Side-chain recognition between a minibinder and prefoldin subunit 2

The starting design was a 68-residue minibinder that lay against helical and strand segments of prefoldin subunit 2 from Ascaridoidea. All structures and effects on binding described here were computed from models of the interface, and none was measured.

Target sequence: MHLVGQVISSIMSNINKELNEQQEIVEHFQKLREQQQDIAAEITKVDDESREHRRVIDMLKKLPDNKKCYRLIGGTLVEYEVKDVLPTLSDNVKNLEVVMTKLNEQLVAKGKEVNDYKEKHNIRFINEKEVSEMRKDGVGETATTSAAK

Starting binder: SPPSFGAVPADEEGVKEFKEIMREYLREYFPDMSDEEIERWIEERFKNFEPGPGPIIYDMFAELAKLQ

Co-folded model of the target and the binder:
């Protein structure tokens, strides 16, 4: 294999390495954004569940304490009295509020992580954008720009 | 879509409503379940149930987690 062919192969390997690194940066940012969206979606779910619990609690509070009701638990409808169900549902709401607090903390932390990564690579993207534009100019616009100058 | 946690009456109409809620959640979260499997799952939940005067309180995600 000629010495020139070894140099060309090395240049092509370096170009492929840089393209892979750019793709990894984009993929990592997208992963961070997906994690942020997942946390936000979980917050919505927990908030909805908390609201629906409170609606059921409010409805049960209007019934007599000894009124019969049923809970579906593990595939079995189990009979309860309202007075015995209300503490359980109230505890569930308290637990949902704890989960909401933790999820909001996670959302804030993930939001910072997303913004920090974006800022870091905005500086690198400016340099990579310049490289990408030089490639476009070399293929499409360099000939036009060179002719004009 | 219906709430994942809620209450329905325990009369015949409320049971019908609850079964439709179960079908909707099973179709959404377990698309590989056949209609026959879905109906068998629902029938198992009601095999010993008799309609009554008070509400049925349900948590769909807690019940679906047991299918995993």
């Amino acid at each position: 294999m000629h010495l020139v062919g070894q140099v060309i192969s090395s240049i092509m390997s370096n170009i492929n390495k840089e393209l892979n690194e750019q793709q990894e940066i984009v993929e990592h940012f997208q992963k961070l954004r997906e994690q942020q969206q997942d946390i936000a979606a979980e917050i919505t779910k927990v908030d909805d569940e908390s609201r629906e619990h409170r609606r059921v609690i409010d409805m049960l509070k209007k019934l007599p304490d000894n009124k019969k009701c049923y809970r579906l638990i593990g595939g079995t409808l189990v009979e309860y009295e309202v007075k015995d169900v209300l503490p359980t549902l109230s505890d569930n709401v308290k637990n949902l509020e704890v989960v909401m607090t933790k999820l909001n903390e996670q959302l804030v932390a993930k939001g910072k992580e997303v913004n920090d990564y974006k800022e870091k690579h905005n500086i690198r993207f400016i340099n990579e954008k310049e490289v990408s534009e030089m490639r476009k100019d070399g293929v499409g616009e360099t000939a036009t720009t060179s002719a004009a100058k | 879509s219906p709430p994942s946690f809620g209450a329905v009456p325990a009369d015949e109409e409320g049971v019908k409503e609850f079964k439709e809620i179960m079908r909707e959640y099973l179709r959404e979260y377990f698309p590989d379940m056949s209609d026959e499997e879905i109906e068998r799952w629902i029938e198992e939940r009601f095999k010993n149930f008799e309609p009554g005067p008070g509400p049925i309180i349900y948590d769909m995600f807690a019940e679906l987690a047991k299918l995993q």

The binder's second strand paired with a target strand, P55 and I57 making backbone hydrogen bonds to target Y70, and I57 also to L72. The side chain of I57 rested on target V56 and L60, while F5, on the binder's first strand, lay against target E52, H53, V56 and L89. Binder F18, F46, F49 and E63 met the target around Y70, L72 and L77. Each step altered the template, meaning the best design so far.

Binding to the target, given I56L and I57L in the first step, was predicted to drop. Binder L56 kept its contact with target Y70 and added L77, though binder F49 left Y70. L57 preserved the strand pairing but exchanged target L60 for R71. Leucine branches farther from the backbone than isoleucine, so equal bulk need not fill the same space. Neither substitution was kept.

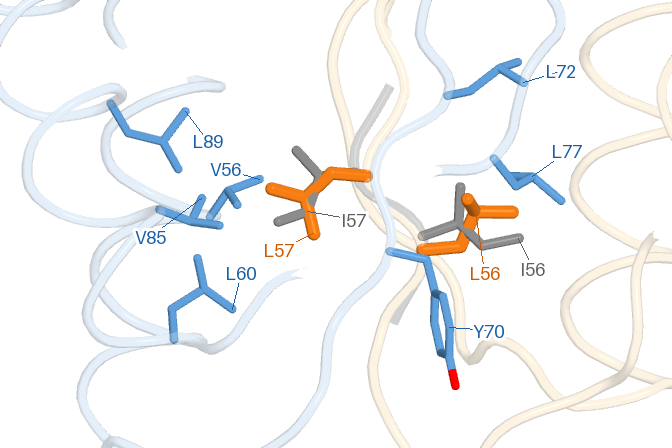
I56L and I57L near target V56, L60, Y70 and L77, with old side chains gray, new ones orange and target residues blue. Here and below, any dashes link polar atoms that lie close in one sampled model; a bond that most other predictions lack is treated as absent in the text.

Predicted affinity after I56L alone was essentially unchanged. The leucine reached target R71 and L77 as well as Y70, and binder S4 and F5 gained hydrogen bonds to target E52, but F49 again left Y70. The template stood, and the comparison pointed to I57L as the likely liability in the first step.

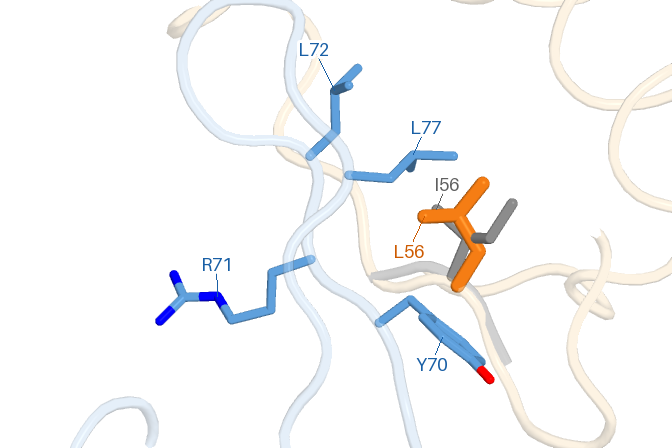
I56L beside target Y70, R71, L72 and L77.

Under I57V, the modelled interface became much weaker. No reliable bound arrangement emerged, and the variant was dropped. Valine retains the branching of isoleucine but lacks one carbon, which suggested that the full side chain mattered for packing against target V56 and L60.

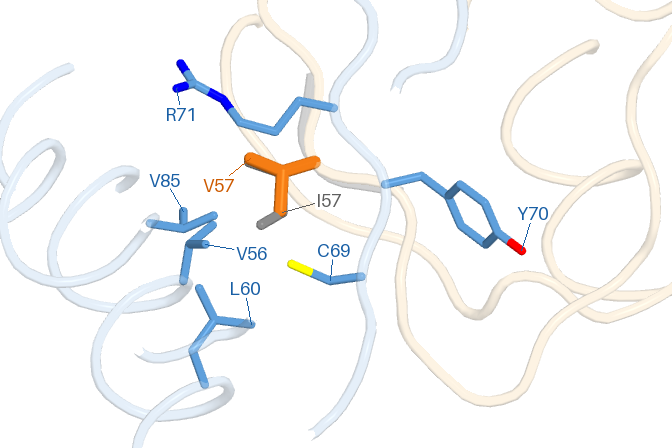
I57V among target V56, L60, C69 and Y70.

Binding with I57A and E63V together was computed to fall sharply. The complex could not be placed with confidence. Alanine removed most of the side chain at 57, while valine on the binder's third helix could not reproduce the hydrogen bonds from E63 to the backbone of target G74 and G75. Either change could have contributed, and neither was retained.

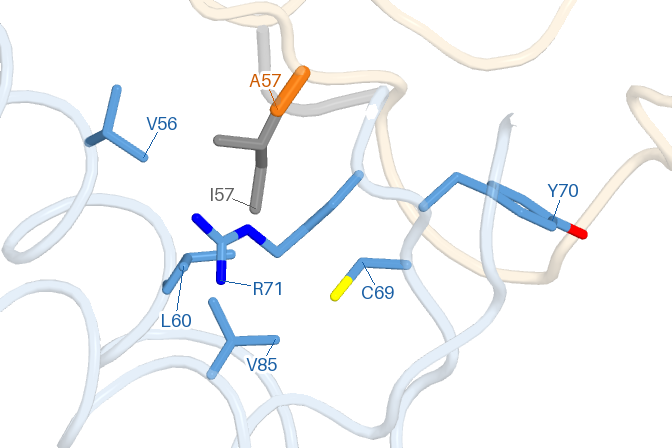
I57A, laid onto the template's pose, near target V56, L60 and C69.

Expected affinity after I57W was greatly reduced. Again the binder found no dependable position, and the template was unchanged. The bulky indole probably did not fit between the paired strands and the target helix, a site that appeared to select for shape as well as hydrophobicity.

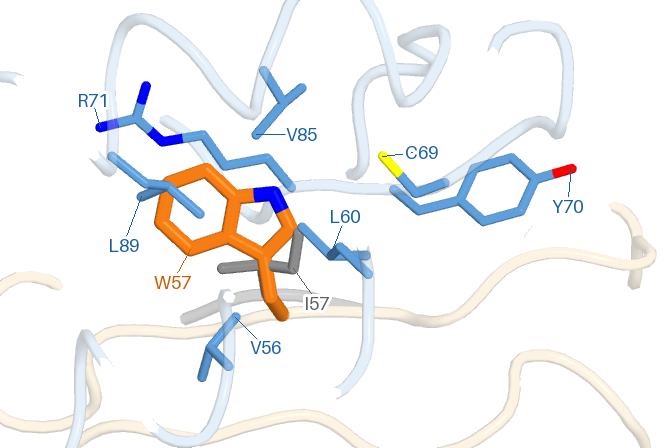
I57W with target V56, L60, V85 and L89.

Under F18R and E63M, the predicted interface became far weaker. Both original residues had touched target L72, and the variant, which lacked a credible docking geometry, was discarded. Arginine put a charge in place of a nonpolar ring on the first helix, and methionine removed the hydrogen-bonding carboxylate, but their effects could not be separated.

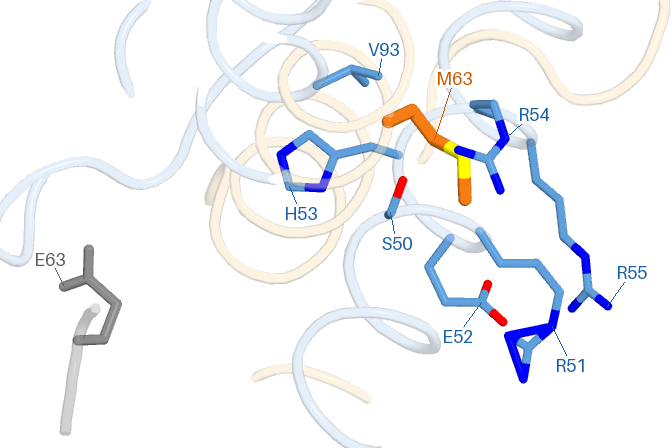
E63M, laid onto the template's pose, with target S50 through R55 and V93.

Binding, given F5K and P53W, was predicted to drop steeply. The way the chains met became uncertain, and the pair was set aside. Lysine replaced the ring that had covered target H53, V56 and L89, and tryptophan enlarged a loop residue that had only grazed target K67. Losing the ring was a plausible cause, although this step did not isolate it.

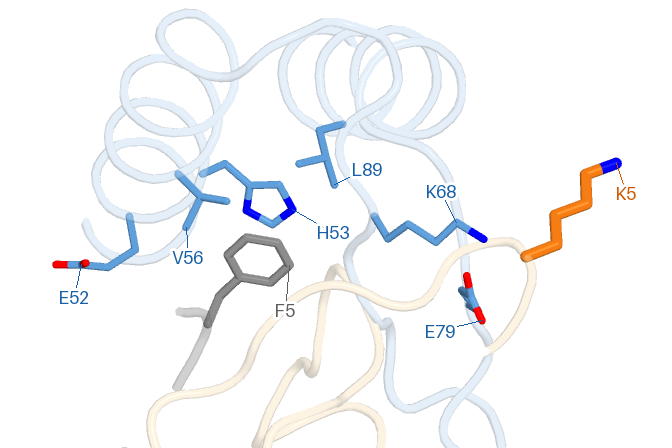
F5K, laid onto the template's pose, near target E52, H53, V56 and L89.

Computed affinity after F5L was much reduced. Although leucine is also hydrophobic, no trustworthy complex was obtained, and F5 stayed. The patch spanning target E52, H53, V56 and L89 seemed to favor the broad, flat face of phenylalanine.

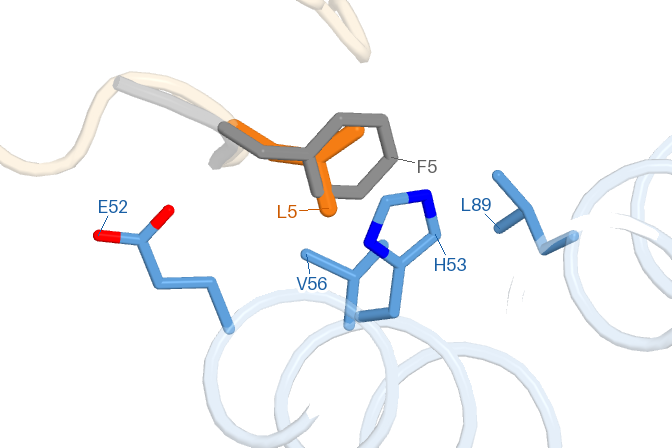
F5L facing target E52, H53, V56 and L89.

Under G54I and K66T, the modelled interface became weaker. Binder I54 settled against target K68, C69 and Y70, which glycine had only brushed, and T66 still met target G74, but binder A10 lost Y70. A branched residue may have strained the loop leading into the second strand, though the contacts did not establish a cause. Both substitutions were dropped.

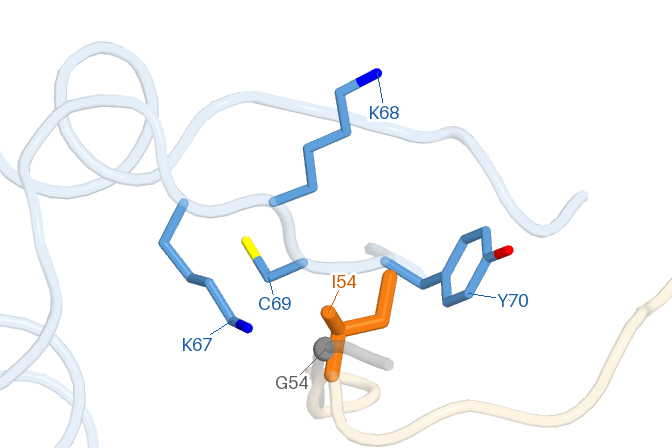
G54I alongside target K67, K68, C69 and Y70.

Binding with P53D and F61N was predicted to rise. Where proline had scarcely reached target K67, aspartate formed a salt bridge with it. Position 61, on the third helix, had no persistent target contact before or after. The charge pair was the more visible explanation, but neither substitution was tested alone, and both entered the template.

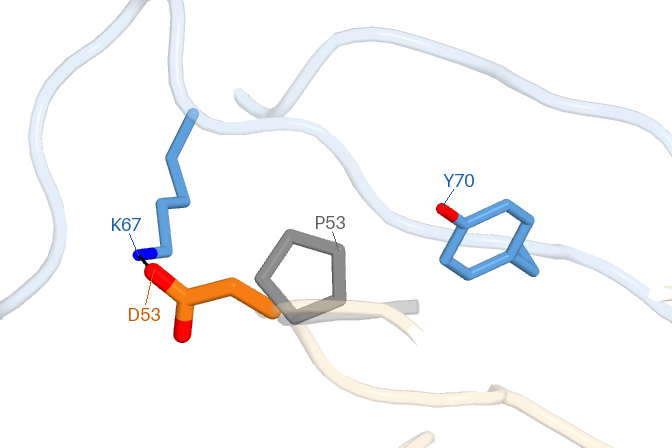
P53D near target K67 and Y70.

Predicted affinity after P3I and Y58E was sharply reduced. The variant had no well-defined bound position and was not kept. Binder P3 had rested on target E52, whereas Y58 had made no lasting target contact. The substitutions might have loosened the N-terminal loop or disturbed the binder's own packing around its second strand, but the contacts left this open.

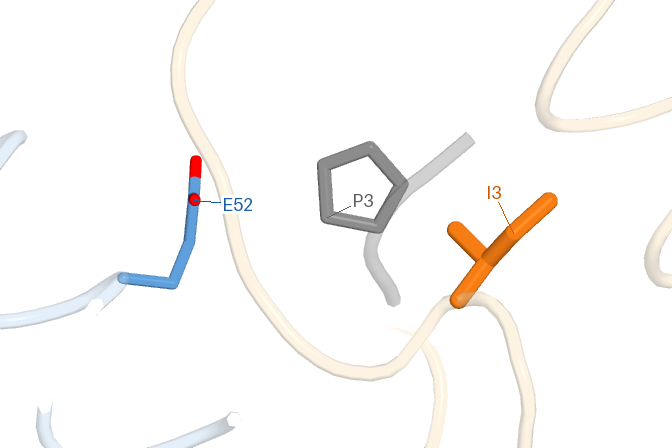
P3I next to target E52.

Under F5I and E63D, the computed interface became weaker. Binder I5 held target E52 and H53 but no longer reached V56 or L89. The shorter D63 lost the hydrogen bonds to target G74 and G75 and only skimmed L72, while binder F46 and F49 lost contact with L77 and Y70, respectively. New hydrogen bonds from binder S4 and D53 apparently did not compensate, and the template stood.

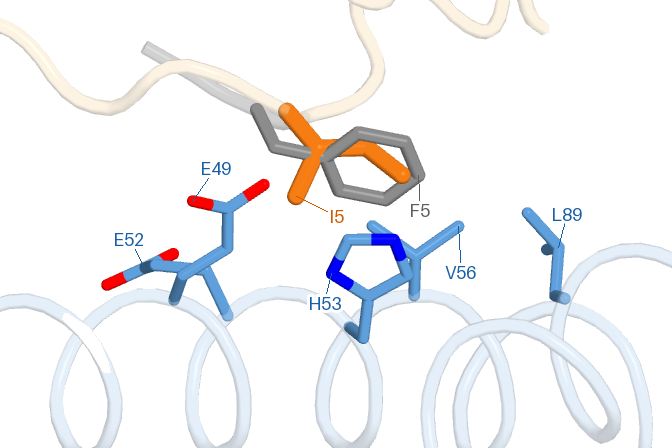
F5I with target E52, H53, V56 and L89.

Binding, given F5W, was predicted to drop. Tryptophan kept all the partners of phenylalanine and added target E49, yet binder I57 lost target L60, and binder P55 shifted from L63 to L60. The larger ring may have displaced the neighboring packing, so that wider contact at one position meant a poorer fit overall. Phenylalanine was retained.

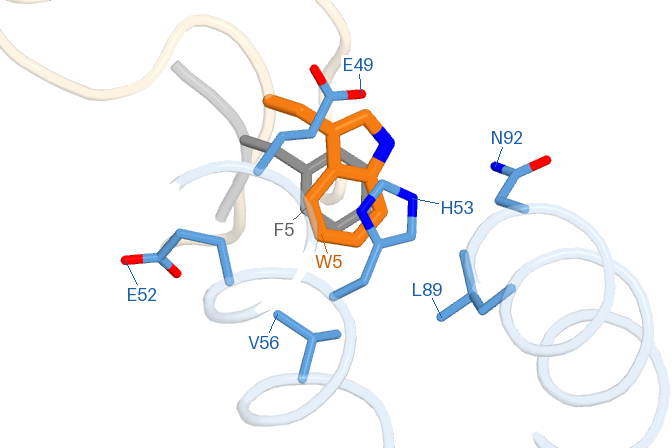
F5W among target E49, E52, H53, V56 and L89.

Expected affinity after A7L was about the same. On the binder's first strand, alanine had touched only target V56; leucine extended to M59 and L60, and binder S4 and F5 gained hydrogen bonds to E52. However, binder P55 gave up M59 and I57 gave up V56, suggesting that packing had largely been redistributed. The template did not change.

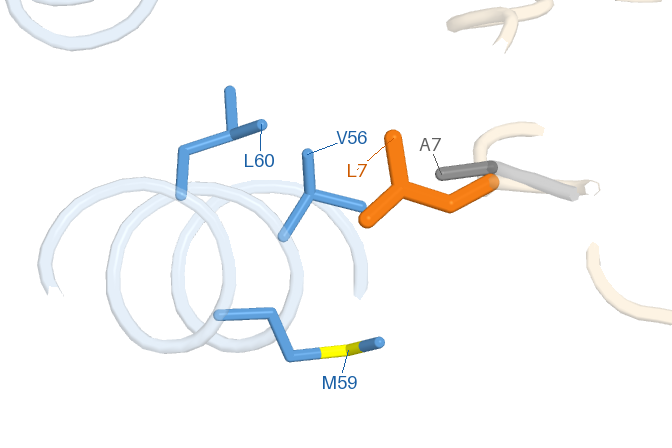
A7L against target V56, M59 and L60.

Under S4A and A7L together, the modelled interface became stronger. L7 again covered target V56, M59 and L60. In the N-terminal loop, where the template's serine had no stable partner, A4 made a backbone hydrogen bond to target E52, as did F5. Since A7L alone had been neutral, S4A appeared to make the difference, at least alongside L7. The contacts did not show why, because similar bonds had formed with serine in the previous step. Both substitutions were carried forward.

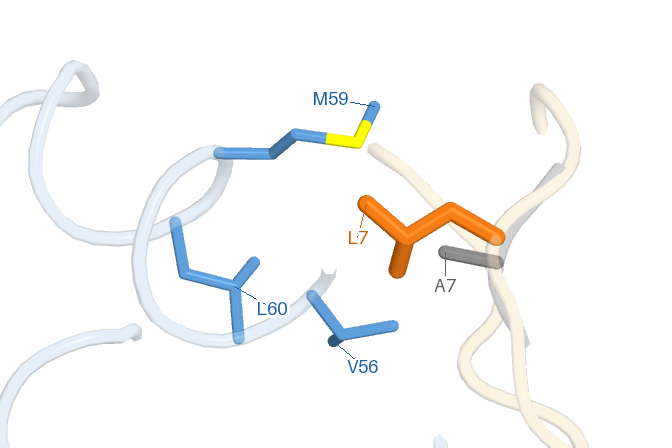
A7L, in the variant also carrying S4A, with target V56, M59 and L60.

Binding with P3H and I57V was computed to decline. Binder H3 added a hydrogen bond to target E52, and V57 kept the backbone pairing with Y70 and touched V56 and L60, though it lost R71. Valine could therefore occupy the site in this setting, but the earlier result with I57V suggested it was still the poorer fit. Neither substitution was adopted.

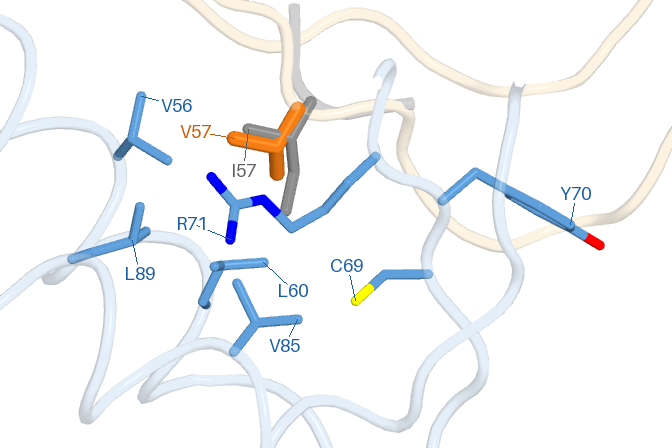
I57V near target V56, L60, Y70 and R71.

Predicted affinity after F5W, now tried on the template containing A4 and L7, was greatly reduced. The indole touched only target H53 and L89, losing E52 and V56, and the backbone hydrogen bonds from binder positions 4 and 5 to E52 disappeared. The larger ring seemed even harder to accommodate in this setting, and F5 remained.

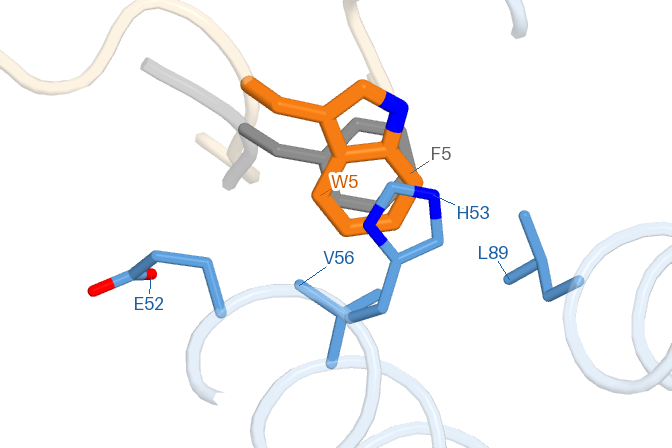
F5W on the revised template, with target E52, H53, V56 and L89.

Under P55V, the computed interface became stronger. Valine kept the packing on target L63 and C69 and the backbone bond to Y70, and added a backbone hydrogen bond to K68. Proline has no amide hydrogen to donate, whereas valine has one and favors strand geometry, so longer strand pairing was the likely benefit. Nearby contacts shifted, with binder I57 regaining target V56 and F18 leaving L72. V55 joined the template.

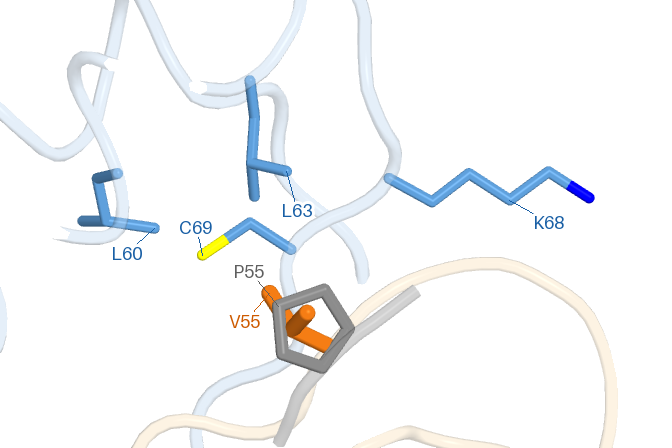
P55V beside target L63, K68 and C69.

Binding, given P3Q and F49M, was predicted to fall. Binder Q3 still met target E52, and M49 still met Y70 and L77. However, the backbone bonds from A4 and F5 to E52 were lost, as was the contact of L7 with target M59. Proline may have helped hold the N-terminal loop in place, although a cost from losing the ring at 49 could not be excluded. Neither substitution was kept.

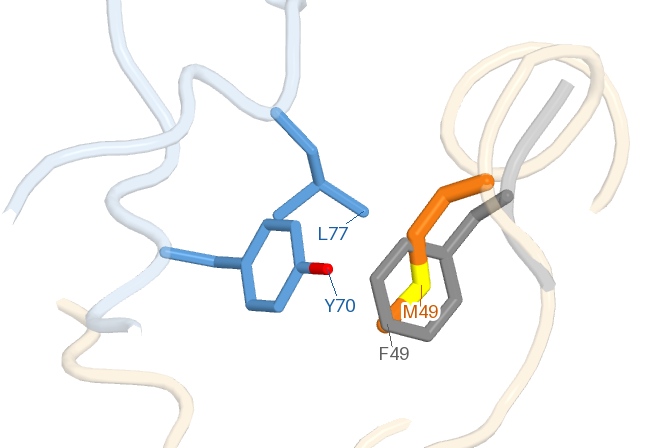
F49M against target Y70 and L77.

The best design thus carried S4A, A7L, P53D, P55V and F61N. It had a confidently modelled interface and was predicted to bind far better than the starting design.

Final binder: SPPAFGLVPADEEGVKEFKEIMREYLREYFPDMSDEEIERWIEERFKNFEPGDGVIIYDMNAELAKLQ

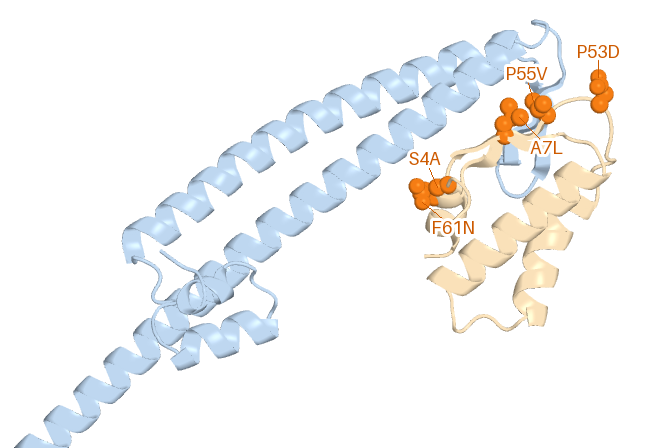
The final complex, with the target pale blue, the binder pale orange and side chains that differ from the start as orange spheres.

For this target, the predictions favored a binder strand paired with target K68 and Y70, with valine at binder position 55 offering a free backbone amide and isoleucine at 57 fitting against target V56, L60 and C69. They favored phenylalanine at 5 over the patch formed by target E52, H53, V56 and L89. Smaller, larger or differently branched side chains at 5 and 57 were the clearest things to avoid.

Around that core, the models preferred alanine at binder position 4 together with leucine at 7, which covered target V56, M59 and L60, and an aspartate at 53 facing target K67, tested only alongside N61. Binder F46 and F49 supplied aromatic packing on target L77, with F49 also on Y70. P3 and E63 seemed worth preserving, though they were only ever replaced along with another residue. Added contacts were not enough in themselves, particularly where they displaced existing packing.